Antibody Fv variants against a DUF465 domain-containing protein

The starting design is an antibody Fv that sits against a largely helical surface of a DUF465 domain-containing protein from Sphingomonadales. All structures and effects here come from computational prediction, and none is confirmed by experiment.

Target sequence: MSELGHDLHALFPAQREILHALKLESAHYRFLADRHHELAQQISRIEGGLDAASDDRLEDLKKQRLTLLDEVAEMIADRQDV

Starting design: VH: QVELVQSGAEVKKPGESLKISCKGSGYNFERSSIGWVRQAPGKGLEWMGIIYPRYSLIRYSPSFQGQVTISADKSISTAYLQWSSLKASDTAMYYCARRTTYSRRGPFGYWGQGTLVTVSS VL: DIALTQPASVSGSPGQSITISCTGTSSDVIRLDLISWYQQHPGKAPKLMIYEVSKRPSGVSNRFSGSKSGNTASLTISGLQAEDEADYYCSSYADPLQPGVFGGGTKLTVL

Binder residues are marked HC (heavy chain) or LC (light chain) and numbered sequentially along each chain; unmarked residues are the target's. HC Y52, HC R54 and HC Y55 converge on D70, while HC L57 lies against K63, Q64 and T67. Salt bridges join HC R31 to E74 and HC R59 to D60, and CDR-H3 reaches H28, T67, E71 and E74. In CDR-L3, LC D95 pairs with R35, LC P96 rests on F31, and LC L97 meets Q64, T67 and L68.

Step 1, HC R105P, is predicted to improve binding. The CDR-H3 arginine lies against H28, whereas the proline has no consistent partner at this stage. The pose shifts: HC Y102 moves from E74 to D78, LC L34 gains A27 and H28, HC S103 loses its hydrogen bond to E71, and HC R104 leaves T67. Proline may favor a loop shape that seats the Fv better. This variant becomes the working design.

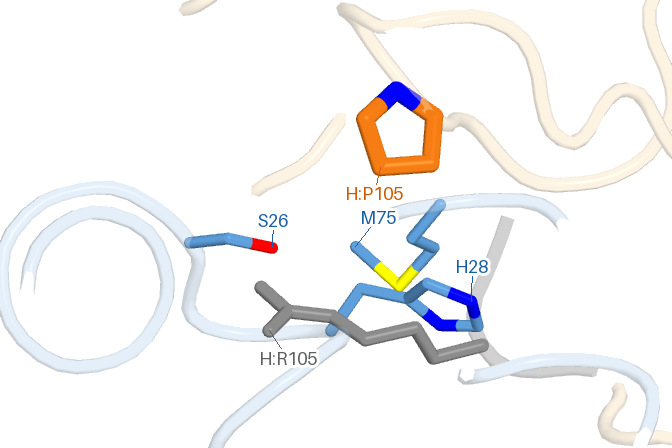
HC R105P near target S26, H28 and M75, with the old binder overlaid on the new pose (old side chain gray, new orange, target residues blue). Each close-up shows one of several predicted models, with close polar atoms joined by dashes; the discussion ignores those that don't recur across predictions.

Step 2, LC D95V, is predicted to impair binding severely. The CDR-L3 aspartate now packs against F31, which valine only grazes. Greater hydrophobicity seems no substitute for fit beside this ring, and the aspartate stays.

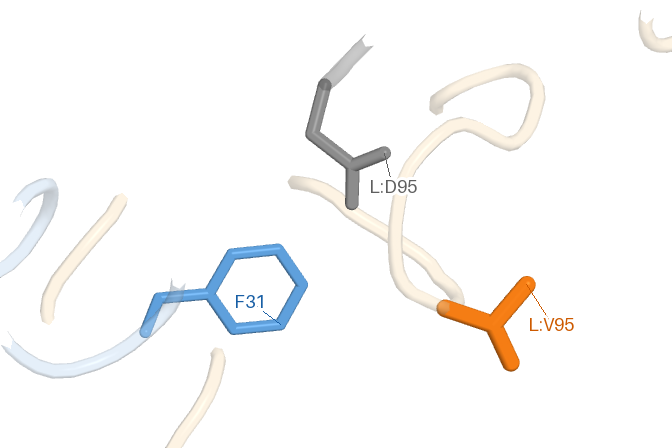
LC D95V beside target F31, with the old binder overlaid on the new pose.

In step 3, HC S103P is computed to be favorable and joins the working design. The serine touches D78, while the proline makes no lasting contact. The contacts do not explain the gain, though a stiffer CDR-H3 might.

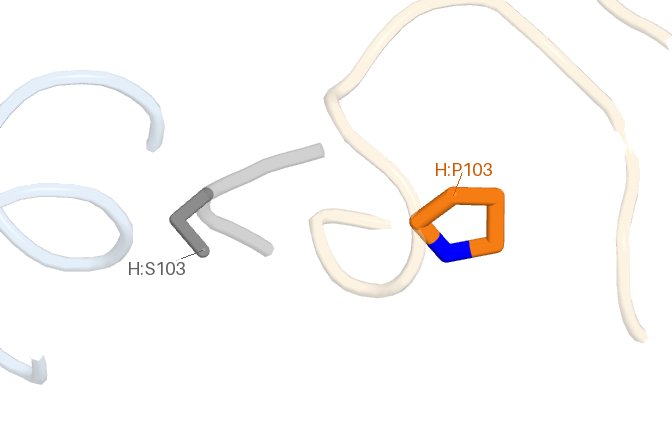
HC S103P, with the old binder overlaid on the new pose and no target residue near enough to draw.

Step 4, LC Y93S, is predicted to be strongly deleterious and is dropped. The CDR-L3 tyrosine hydrogen-bonds to H28 and packs against both H28 and F31. With serine, the Fv cannot be placed reliably, suggesting that the ring and its far-reaching hydroxyl help anchor it.

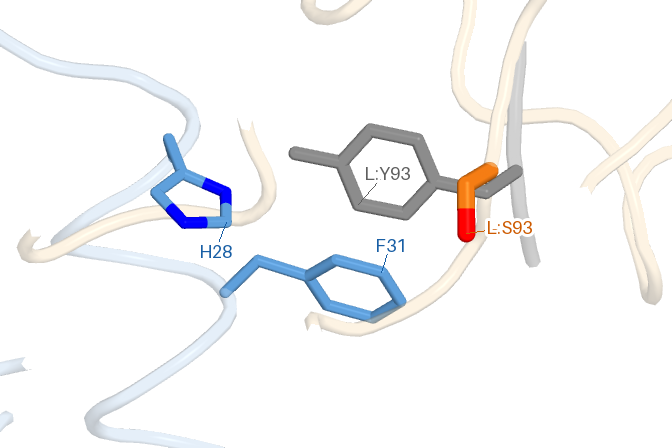
LC Y93S near target H28 and F31, with the variant overlaid on the earlier pose.

Step 5 combines HC Y52H + LC E52Y and is predicted to diminish binding sharply. In CDR-H2, histidine keeps T67 but loses the tyrosine's packing and hydrogen bond with D70. In CDR-L2, tyrosine gives up the glutamate's hydrogen bonds to S26 and the A27 backbone. Either loss could be responsible, and neither mutation is kept.

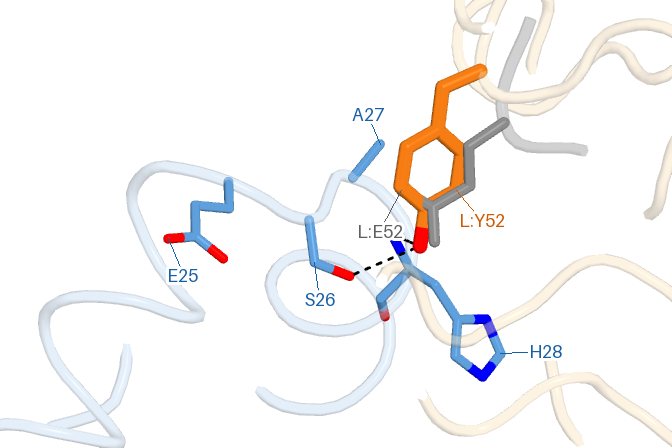
LC E52Y near target E25, S26, A27 and H28.

In step 6, HC P105R + LC P99W is computed to be highly unfavorable. HC P105 by now rests on M75, LC P99 has no regular target partner, and the variant yields no dependable pose. Restoring arginine undoes step 1, but the bulky tryptophan may also disturb CDR-L3. Both prolines stay.

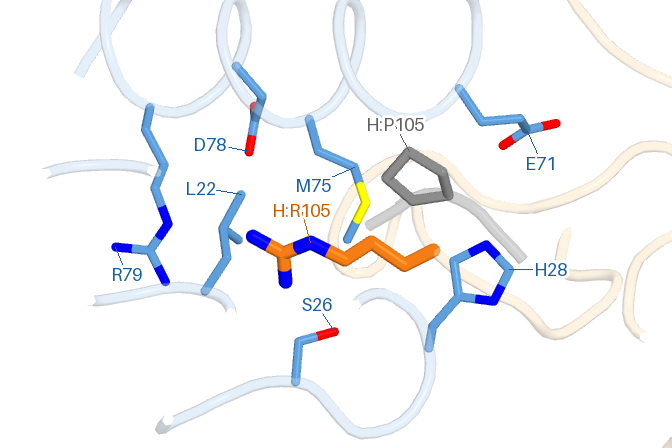
HC P105R among target residues including H28, E71, M75 and D78.

Step 7, HC R104Y + HC P107A, is predicted to boost binding. Neither CDR-H3 position holds a persistent target contact before or after, and LC L34 loses its packing on H28. The benefit may be indirect, through loop shape or charge, and cannot be assigned to either mutation. Both enter the working design.

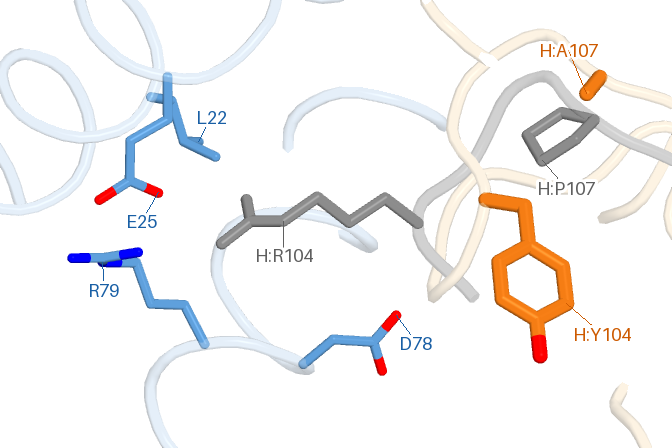
HC R104Y + HC P107A near target L22, E25, D78 and R79.

Step 8, HC R31H + LC Y93L, is predicted to impair binding and is set aside. In CDR-H1, the arginine's salt bridge, now with D70, gives way to a histidine hydrogen bond to E74. Leucine loses the tyrosine's hold on H28 and F31, although LC L34 regains H28. This fits step 4, but the lost salt bridge may also count.

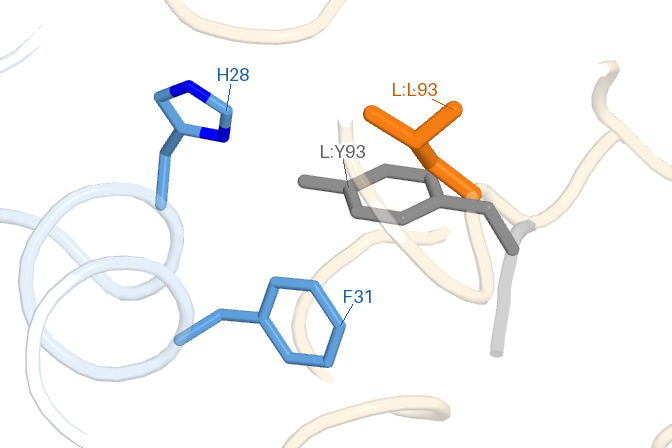
LC Y93L beside target H28 and F31.

In step 9, LC R31K is predicted to be neutral. The CDR-L1 arginine leans on F31 and lysine does not, so this contact appears dispensable, at least with the charge preserved. The working design keeps arginine.

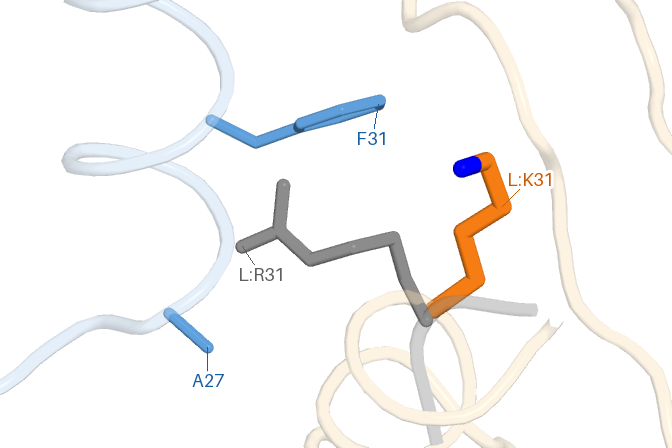
LC R31K near target A27 and F31.

Step 10, HC G106D, is computed to be unfavorable. Aspartate packs against H28, which the CDR-H3 glycine only brushes. LC D33 gains A27, but LC Y93 loses its packing on H28. The added side chain may displace a more useful contact, and glycine is retained.

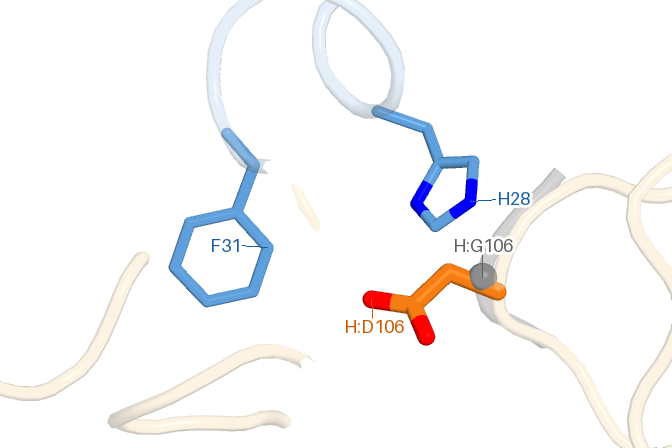
HC G106D beside target H28 and F31.

Step 11, HC L57T + LC L97D, is predicted to leave binding about unchanged. In CDR-H2, where leucine now touches only Q64, threonine adds K63 and T67 and hydrogen-bonds to the latter. LC R31 also gains a salt bridge with D34. In CDR-L3, however, aspartate loses the leucine's contacts with Q64, T67 and L68, LC D95 loses its salt bridge with R35, and LC P96 leaves L32 and L68. Gains and losses may cancel, and the pair is not adopted.

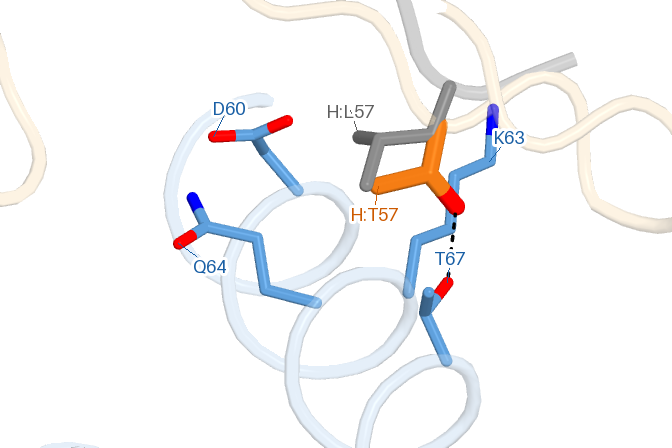
HC L57T near target D60, K63, Q64 and T67.

In step 12, LC A94Q is computed to be neutral and is not carried forward. Both side chains only skim F31 from CDR-L3. New contacts of LC D33 with A27 and LC L34 with H28 bring no evident benefit.

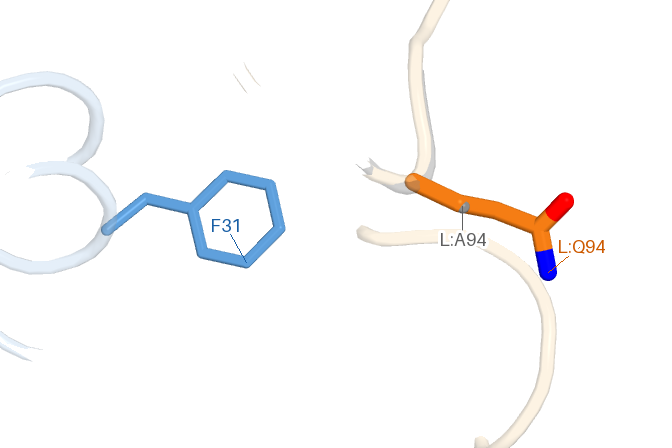
LC A94Q beside target F31.

Step 13, HC L57H + LC L34F, is predicted to diminish binding greatly. Histidine still meets Q64, and phenylalanine in CDR-L1 still meets A27 and F31, so the contacts leave the drop unexplained. One or both rings may fit less well than leucine. The working design is unchanged.

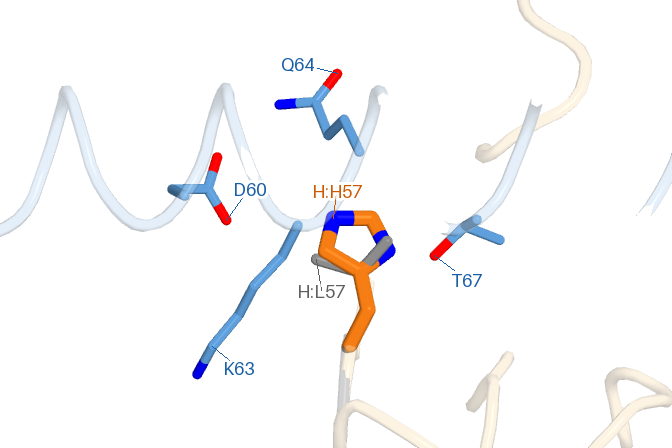
HC L57H near target D60, K63, Q64 and T67.

In step 14, HC Y55L + LC L34W is predicted to be highly deleterious and is discarded. Leucine keeps K63, L66 and T67 but loses the CDR-H2 tyrosine's packing and hydrogen bond with D70. Tryptophan keeps A27 and F31, while LC R31 comes off F31. The missing hydroxyl, the added bulk in CDR-L1, or both could be the cause.

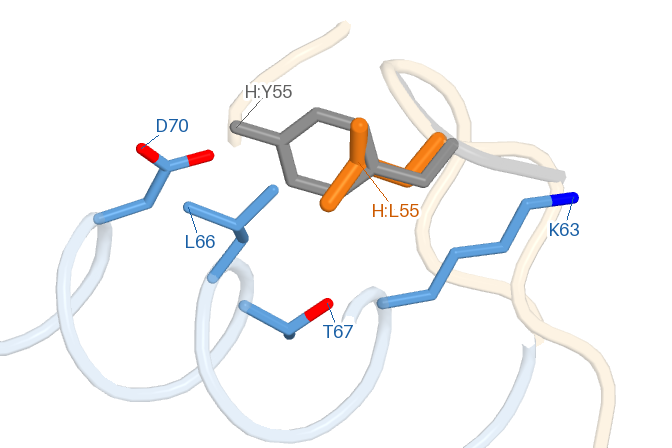
HC Y55L against target K63, L66, T67 and D70.

Step 15, LC P96I, is predicted to have little effect on binding. Isoleucine retains the proline's contacts with F31, L32 and L68 but not R35, and LC L97 loses L68. This hydrophobic patch seems to accept either nonpolar residue, and proline stays.

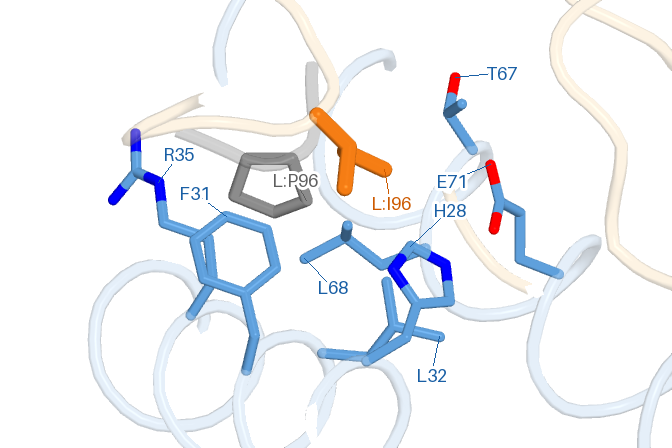
LC P96I among target residues including F31, L32, R35 and L68.

Step 16, LC E52S, is predicted to impair binding and is not kept. The glutamate packs against S26 and A27 and hydrogen-bonds to S26 and the backbone of A27 and H28. Serine sustains none of this, probably because it is too short and lacks a carboxylate suited to the free amides at the start of a helix.

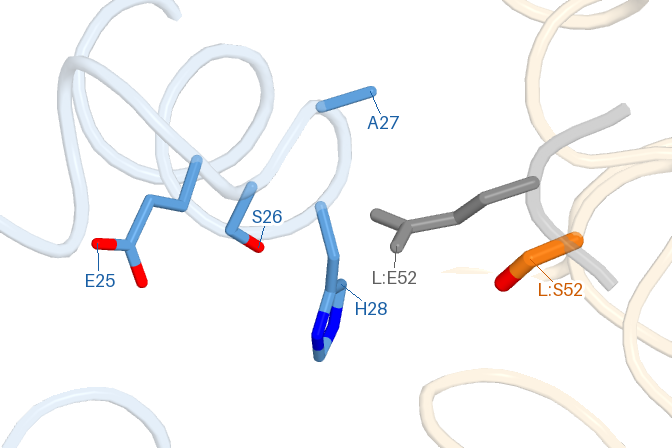
LC E52S near target E25, S26, A27 and H28.

The best design overall is the working design from step 7, carrying HC S103P + HC R104Y + HC R105P + HC P107A. It is predicted to bind far better than the start, with a confidently modelled interface.

Final design: VH: QVELVQSGAEVKKPGESLKISCKGSGYNFERSSIGWVRQAPGKGLEWMGIIYPRYSLIRYSPSFQGQVTISADKSISTAYLQWSSLKASDTAMYYCARRTTYPYPGAFGYWGQGTLVTVSS VL: DIALTQPASVSGSPGQSITISCTGTSSDVIRLDLISWYQQHPGKAPKLMIYEVSKRPSGVSNRFSGSKSGNTASLTISGLQAEDEADYYCSSYADPLQPGVFGGGTKLTVL

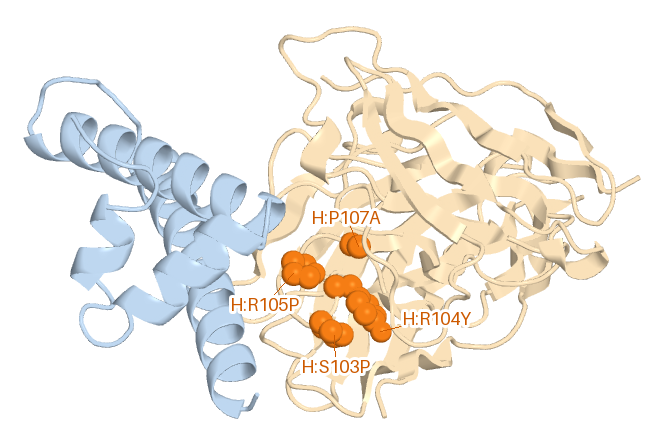
The final complex, with the target pale blue, the binder pale orange and side chains that differ from the start as orange spheres.

The predictions favor a binder that holds two patches on this target. Around S26 to F31, they favor a hydrogen-bonding aromatic at LC Y93 and a long acidic side chain at LC E52, with LC D95 facing R35 and a nonpolar residue at LC 96 covering F31, L32 and L68. Around D70, they favor the hydroxyls of HC Y52 and HC Y55, flanked by HC R31 and HC R54, although the evidence there comes only from contacts and paired mutations. In CDR-H3, they favor prolines at HC 103 and HC 105 and the pairing of HC Y104 with HC A107, apparently more for loop shape than for new contacts.

The predictions argue against serine at LC 52 or LC 93, valine at LC 95 and aspartate in place of HC G106. Aromatics at LC 34 are also suspect, though neither is tested alone.